# Design review: a minibinder against a DprA-like ssDNA binding protein

The binder, a helical protein of 84 residues, covers a surface of loops and short helical stretches on a DprA-like ssDNA binding protein. That surface includes a charged cluster of arginines and glutamates, a patch of aromatic rings around a proline, and a loop presenting a tyrosine beside a glycine. All structures here are computed, so every effect on binding is a prediction, not a measurement.

Target sequence: MVWVGITGHRPERLEDHEDAVKELISEALQHYGATRLFQGMAAGVDLWSAKEAWKLKIPYTACKPWAGHLPRVGDMIEYTKVIKHADQIVDVSPHFEYPGPWVYGKRNEFIVDSARAMIAVWDGQPYGGTYHCISYAWSKSIPVLRIDPEEREIGYVSEEVPF

Starting binder: MKYKIESFNDPDLQVDVFKNPKKLAIVRKVLENDGSSSSKKLLEMMKDIEKLPPHEITDIAYYFFDFIFGSKKLMYRFLKLINQ

The predicted pose of the binder on its target:
Amino acid sequence: MVWVGITGHRPERLEDHEDAVKELISEALQHYGATRLFQGMAAGVDLWSAKEAWKLKIPYTACKPWAGHLPRVGDMIEYTKVIKHADQIVDVSPHFEYPGPWVYGKRNEFIVDSARAMIAVWDGQPYGGTYHCISYAWSKSIPVLRIDPEEREIGYVSEEVPF
Amino acid sequence: MKYKIESFNDPDLQVDVFKNPKKLAIVRKVLENDGSSSSKKLLEMMKDIEKLPPHEITDIAYYFFDFIFGSKKLMYRFLKLINQ
């Protein structure tokens, strides 16, 4: 039983890499022998990973930051399909009303806390929500398998080794 | 107050940039000057941003910072302007 979480960039950061990233997500899920995926319902990597898991017949949990979470209008069709095919839906904050920006971090922590291993589609820059999710995984001694979208490479990454 | 690049790891600070008219103008200037497809898409999302619900503003802020963190050029230009 290998429960895997995923984090990664939004679509605008990954322009021209979407197809390659989807293929590498599929490879990463298979590498882990994943039996469940946890993903955060954000545009980009999160929604893409749910569709790749569904193609592989891997059940996934849709981890919504809060009960009333909706995508932007341009993402509604994809978002609705991902919700329809989810094995489980978790509202990290149970209230319908938007609780504030902090809830996205809590959603990320829930994903890492639910997982034995992480996949990260990450440009390697130590900034932003993807990096914060990776940093949290490292603090919990959860392995992180990185997909480098620019180099189209996959490999484990550890918290920086001092020199 | 001078911002460091690392300051924008705080999601509340990212959102503050988008709620402050002077800081938002800097965001628009950076994206307009860049002119890439992604920059144009982000500018379109920001159209009438004052009419959007708070969670959409938060999402747009996350999209912008996720985008510029991948470009040293854009990141440093933004940092230079916001620190004036």

Binder helix 5 runs across the target's aromatic patch (W66, Y98, P101, Y104) and its arginines R10 and R72. Helix 4 meets target E12 and E15, while helix 1 lies against target Y127 and G128. Each variant is made from, and compared with, the baseline: the best design up to that point.

## D59->L, Y63->F, D66->R

This variant is predicted to bind less avidly than the baseline and is dropped. In the baseline, binder D59 hydrogen-bonds to target Y104, binder Y63 rests against target R10 and R72, and binder D66 hydrogen-bonds to target H9 and the R10 backbone. The variant cannot be placed reliably, so its contacts are unknown. An arginine introduced beside target R10 and R13 may be repelled, but no change is tested alone.

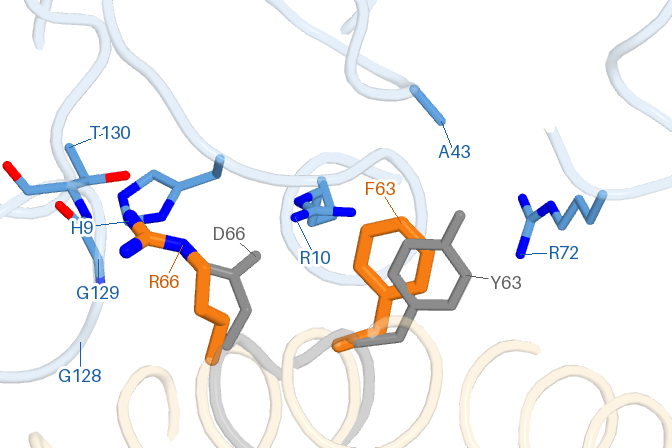
Y63->F and D66->R overlaid on the baseline pose near target H9, R10 and R72, with old side chains gray, new ones orange and target residues blue. Each close-up shows one of several predicted models, with close polar atoms joined by dashes; some don't hold up in repeat predictions, and the text doesn't count them.

## V15->D, H55->L, D66->W

The predicted effect on binding is strongly detrimental, and the baseline stands. Binder V15 normally touches target P101, and binder H55 lies against target W66 and Y98. No dependable arrangement emerges for the variant. Plausibly, aspartate suits the proline surface poorly, or tryptophan is too bulky for the polar site that binder D66 occupies.

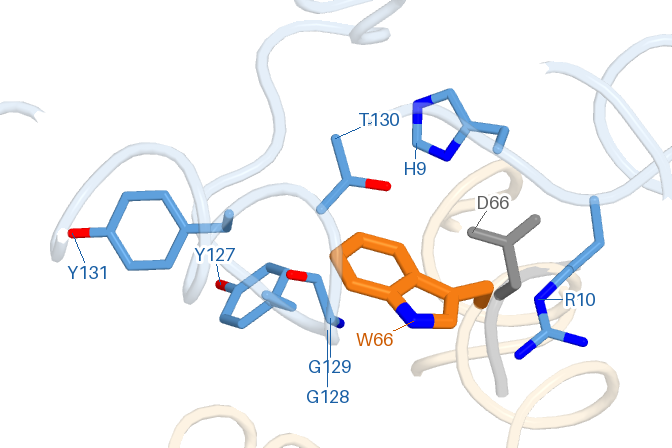
D66->W overlaid on the baseline pose, among target H9, R10, Y127 and G128.

## S37->Y, T58->W, Y62->D

These changes are expected to render the binder less potent at binding, and none is kept. Binder Y37 touches target E15 without serine's hydrogen bond. Binder W58 still meets target P101 and Y104 but loses threonine's bond to Y98. Binder D62 forms a salt bridge with target R10, giving up tyrosine's contact with Y104 and its bond to the P101 backbone. The new charge pair apparently cannot repay these losses.

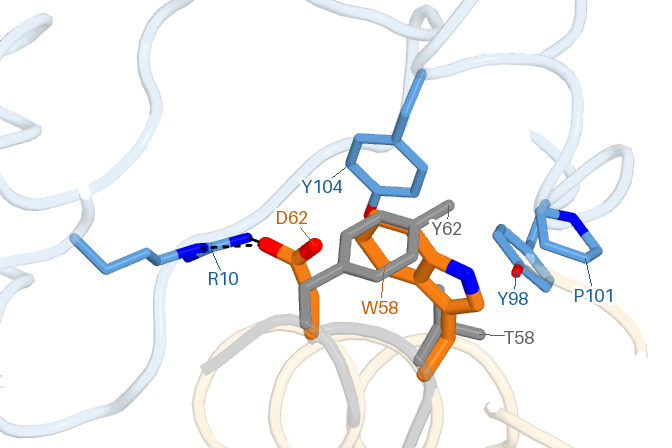
T58->W and Y62->D with target R10, Y98, P101 and Y104.

## N9->S, K41->T, P54->S

This combination appears highly detrimental to predicted binding and is set aside. In the baseline, binder N9 contacts target Y127 and hydrogen-bonds with G128 and H132, binder K41 pairs with target E15, and binder P54 leans on target Y98. The variant's placement is uncertain. Shorter side chains at 9 and 41 may fall short of their partners.

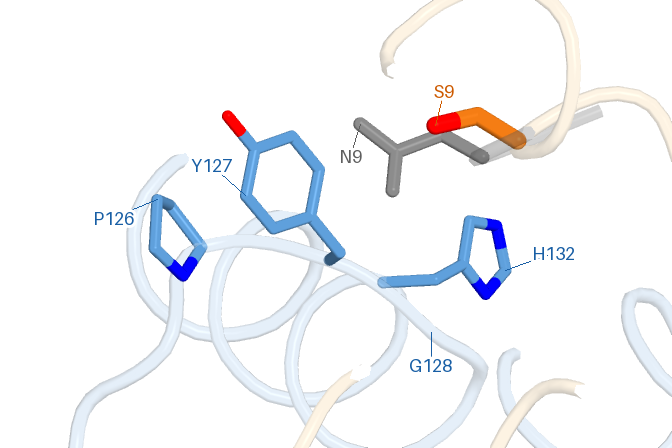
N9->S beside target P126, Y127, G128 and H132.

## Y63->S

Assuming the binder acquires Y63->S, the complex is predicted to be much more stable, and this variant becomes the baseline. The tyrosine lies against target R10 and R72, whereas serine hydrogen-bonds to R72. Nearby, binder D59 exchanges its bond to target Y104 for a salt bridge with R72, and the backbone of binder S38 gains a bond to target E15. The gain belongs to this single change. A likely reason is that the ring crowds the arginines, while a small hydroxyl side chain lets target R72 reach its polar partners.

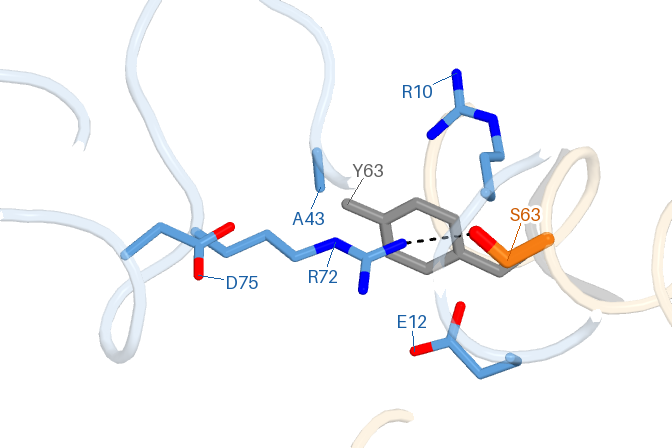
Y63->S with target R10, E12 and R72.

## D12->V, F69->E, G70->H

This variant is expected to bind far less avidly than the baseline and is discarded. Binder F69 covers target Y127 and G128. Glutamate retains Y127, adding a backbone hydrogen bond there and a salt bridge to target R13, but loses G128. Binder H70 presses on target R13, which glycine only grazes, and binder V12 loses a faint contact with target P101. Losing the ring or crowding position 70 may outweigh the added polar contacts.

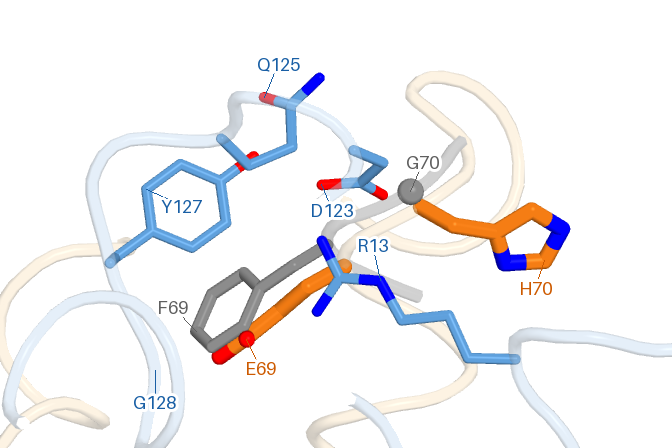
F69->E and G70->H near target R13, Y127 and G128.

## M45->Y, H55->L, T58->L

The computed effect on binding is strongly detrimental, so the baseline remains. Binder Y45 keeps methionine's contact with target R72, and binder L55 keeps histidine's contacts with target W66 and Y98. Binder L58 touches target Y98 and Y104 but lacks the hydroxyl that bonds to Y98. Binder V15 and P54 also slip off the aromatic patch, and D66 loses its bond to target H9, suggesting that the binder seats differently.

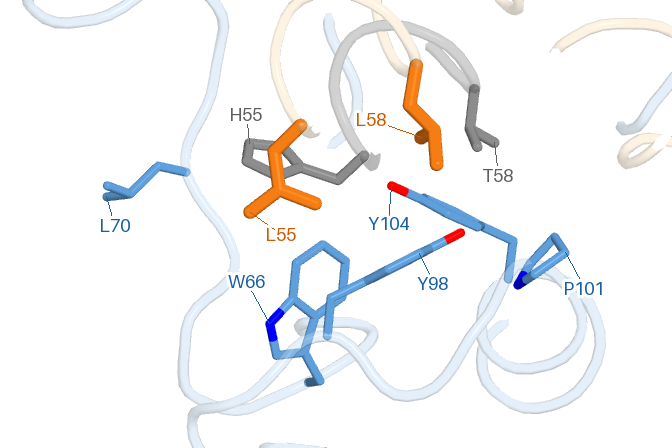
H55->L and T58->L against target W66, Y98 and Y104.

## M45->Q

M45->Q is predicted to render the binder less potent at binding, and methionine stays. Glutamine preserves the contact with target R72 and adds a hydrogen bond to it, while binder S38 loses its backbone bond to target E15. Methionine may suit the nonpolar stem of the arginine better, since an amide must shed water to make its bond.

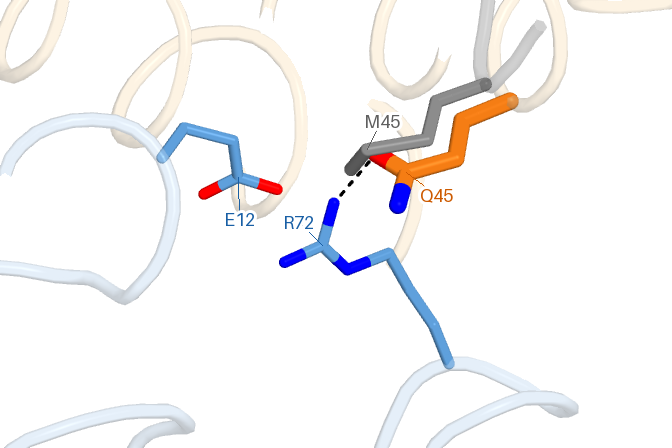
M45->Q with target E12 and R72.

## S37->Y, K41->Y, L42->Y

The three tyrosines appear very detrimental to modelled binding and are not retained. In the baseline, binder S37 hydrogen-bonds to target E15, while binder L42 rests on target E12 and K41 skims it. The variant has no trustworthy placement. Three large rings may simply hold helix 4 away from the glutamates.

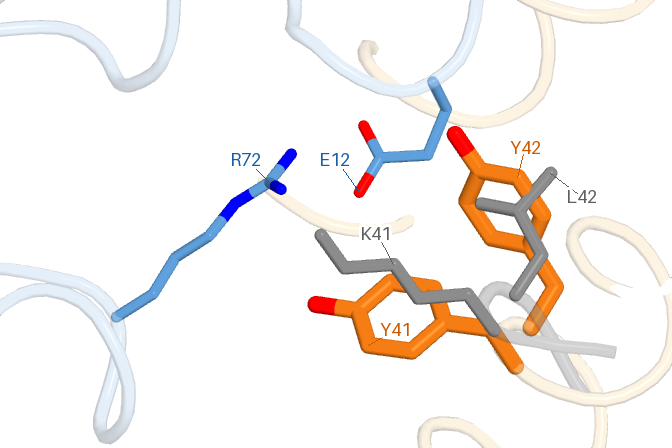
L42->Y and K41->Y near target E12 and R72.

## D12->L, S63->N, F67->M

With these changes, the complex is expected to be much less stable, and the baseline holds. Binder L12 gains contact with target P101. Binder N63 meets target R10 and bonds to E12, but abandons serine's bond to R72. Binder M67 only brushes target R13, losing phenylalanine's contact with E12, and binder L42 also leaves that glutamate. Both the missing R72 bond and the uncovering of E12 could contribute.

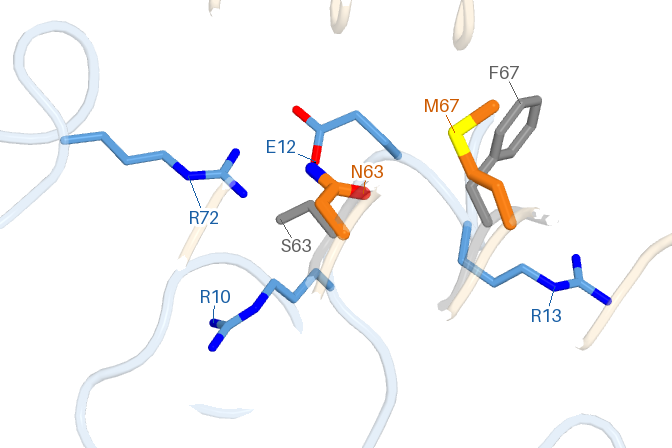
S63->N and F67->M among target R10, E12, R13 and R72.

## D12->K, S37->K, Y62->F

This variant is predicted to bind more avidly than the baseline, and all three changes carry forward. Binder F62 keeps tyrosine's contacts with target R10 and Y104 and adds P101, perhaps because a ring without a hydroxyl sits more comfortably against proline. Binder K37 lies along target E15 in place of serine's hydrogen bond, bringing a complementary charge. Binder position 12 remains marginal to the interface. The shares of the gain cannot be separated, and it comes despite binder K41 approaching the like-charged target R72.

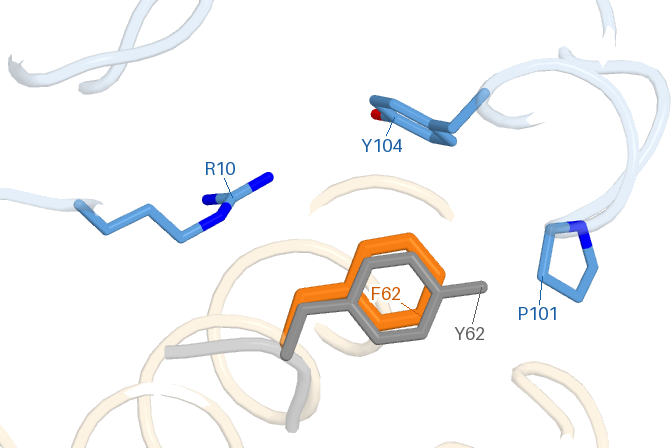
Y62->F with target R10, P101 and Y104.

## I5->L, V15->E, F62->I

The predicted effect on binding is neutral, leaving the baseline in place. Binder L5 touches target Y127 as isoleucine does, and the binder's new glutamate at 15 keeps valine's contact with target P101. Binder I62 retains target R10 and Y104 but loses P101, which binder P11 and K12 now touch. Such gains may offset the losses, which include the bond from binder D66 to target H9.

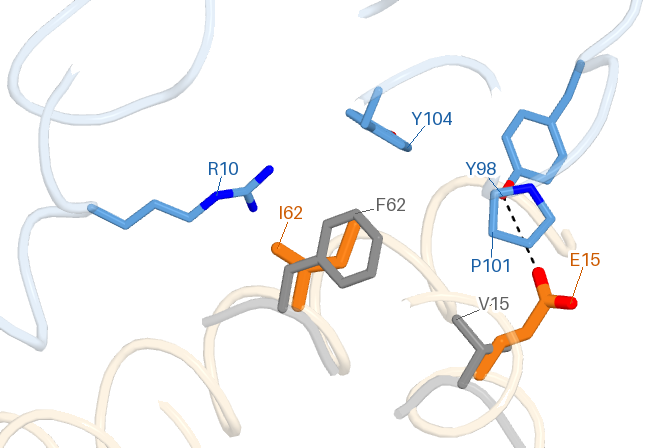
F62->I and V15->E near target R10, P101 and Y104.

## K12->D, P54->D, Y76->D

These changes are computed to render the binder more potent at binding, and they form the new baseline. Binder position 12 returns to aspartate, still scarcely reaching target P101. Binder D54 touches target Y98 as proline does, and position 76 has no lasting target contact before or after. Elsewhere, binder H55 gains target L70, and S38 recovers its backbone bond to target E15. The changed residues' contacts do not explain the gain, though added negative charge may suit the arginine-bearing site.

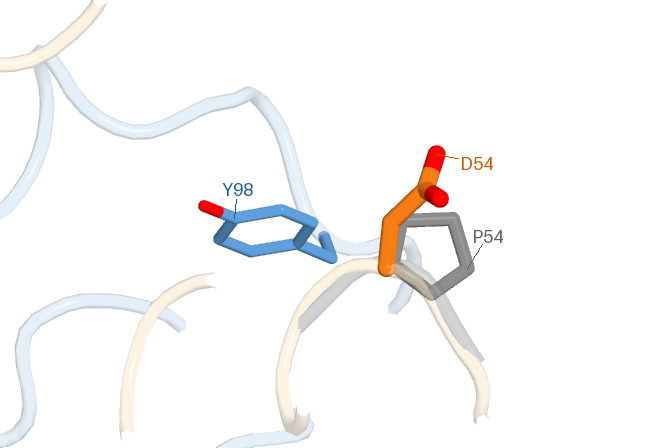
P54->D beside target Y98.

## I5->M

I5->M appears inconsequential for predicted binding, and isoleucine stays. Both side chains lie against target Y127, as leucine does in an earlier variant. This contact seems to accept nonpolar side chains of similar size whatever their shape.

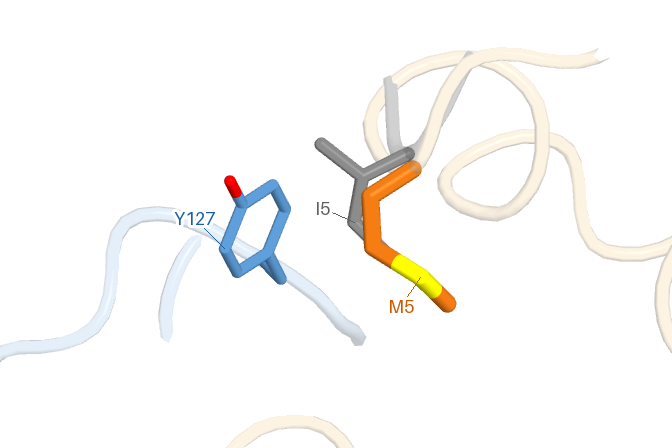
I5->M beside target Y127.

## D59->L, F62->I, F69->V

If the binder takes these changes, the modelled complex is much less stable, so they are dropped. Binder L59 touches target R72 and Y104 but forfeits aspartate's salt bridges to R10 and R72. Binder I62 loses target P101, V69 loses target G128, and binder N9 disengages from Y127 and G128. Because F62->I also occurs in a neutral variant, the other two changes are the likelier causes.

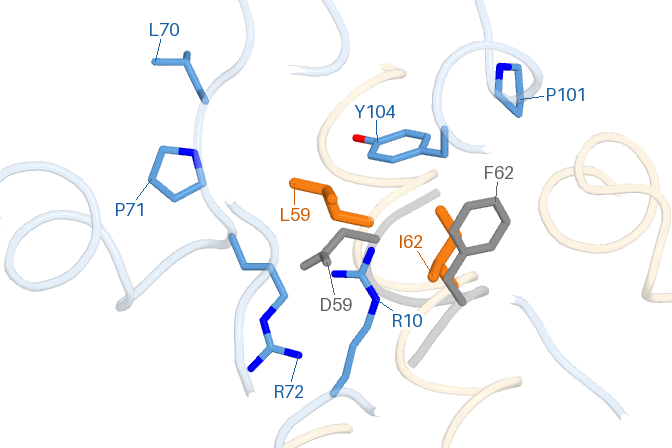
D59->L and F62->I with target R10, R72, P101 and Y104.

## F67->N, F69->V, G70->N

This variant is predicted to bind far less avidly than the baseline and is not adopted. Binder N67 hardly reaches target E12, on which phenylalanine rests. Binder V69 keeps target Y127 but trades G128 for Q125. Binder N70 adds a hydrogen bond to target R13, while binder K41 loses its salt bridge to target E12. Again, a new polar contact with R13 seems a poor exchange for aromatic coverage.

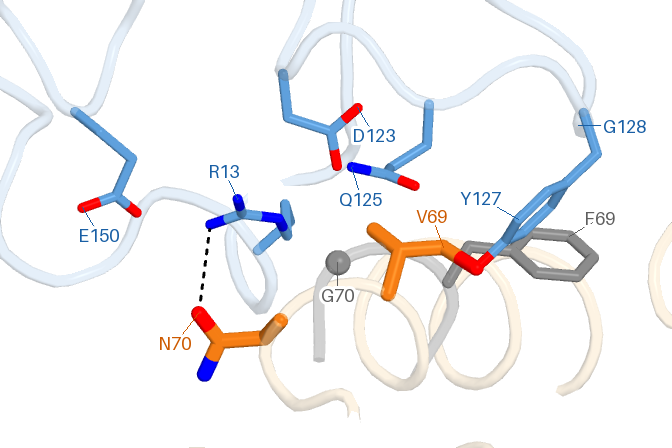
F69->V and G70->N near target R13, Q125, Y127 and G128.

## V15->M, K41->N, T58->S

The expected effect on binding is detrimental, and the baseline is unchanged. Binder M15 keeps valine's contact with target P101. Binder N41 leaves the interface, ending both lysine's salt bridge to target E12 and its closeness to R72. Binder S58 still bonds to target Y98 but no longer nestles against Y98, P101 and Y104. The lost salt bridge, the missing methyl group or both may be responsible.

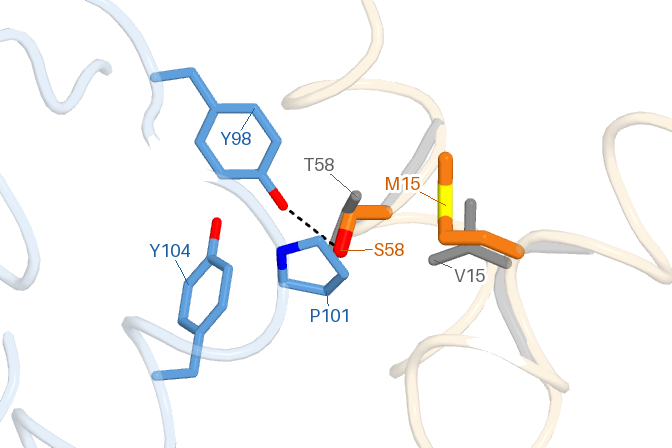
T58->S and V15->M with target Y98, P101 and Y104.

## The resulting design: S37->K, P54->D, Y62->F, Y63->S, Y76->D

The best design overall carries these five changes. It is predicted to bind far better than the start, and its interface is modelled with confidence.

Final binder: MKYKIESFNDPDLQVDVFKNPKKLAIVRKVLENDGSKSSKKLLEMMKDIEKLPDHEITDIAFSFFDFIFGSKKLMDRFLKLINQ

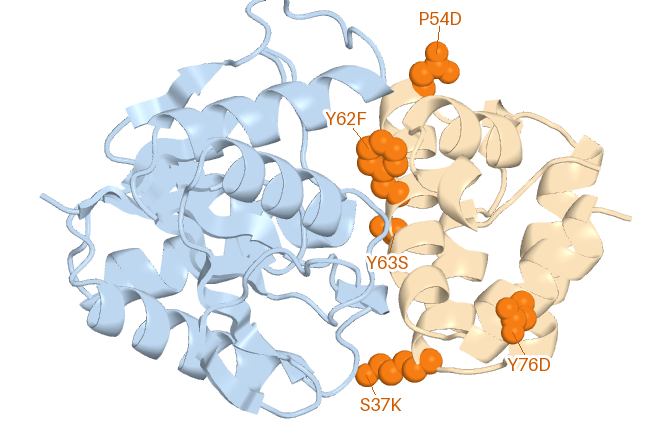
The whole final complex, with the target pale blue, the binder pale orange and side chains that differ from the start as orange spheres.

## What this target wants from a binder

At the charged cluster, the predictions favor compact polar side chains on binder helix 5: aspartate at 59 for target R10 and R72, serine at 63 for target E12 and R72, and aspartate at 66 for target H9 and the R10 backbone. Serine at 63 has the clearest support. Methionine at 45 is also favored over glutamine in a direct comparison, while most other preferences are inferred from grouped changes.

At the aromatic patch, they favor binder T58, which offers both a hydroxyl and a methyl group, together with H55 and a nonpolar side chain such as phenylalanine at 62. The target's Y127 loop is best served by binder N9, F69 and a medium-sized nonpolar residue at 5. Around target E12, the favored design retains binder S38, K41, L42 and F67.

The predictions argue against large side chains at binder positions 58, 63 and 66, clustered rings on helix 4, and removal of the phenylalanines at 67 and 69. They also caution against giving up a close nonpolar fit merely to add a hydrogen bond or salt bridge.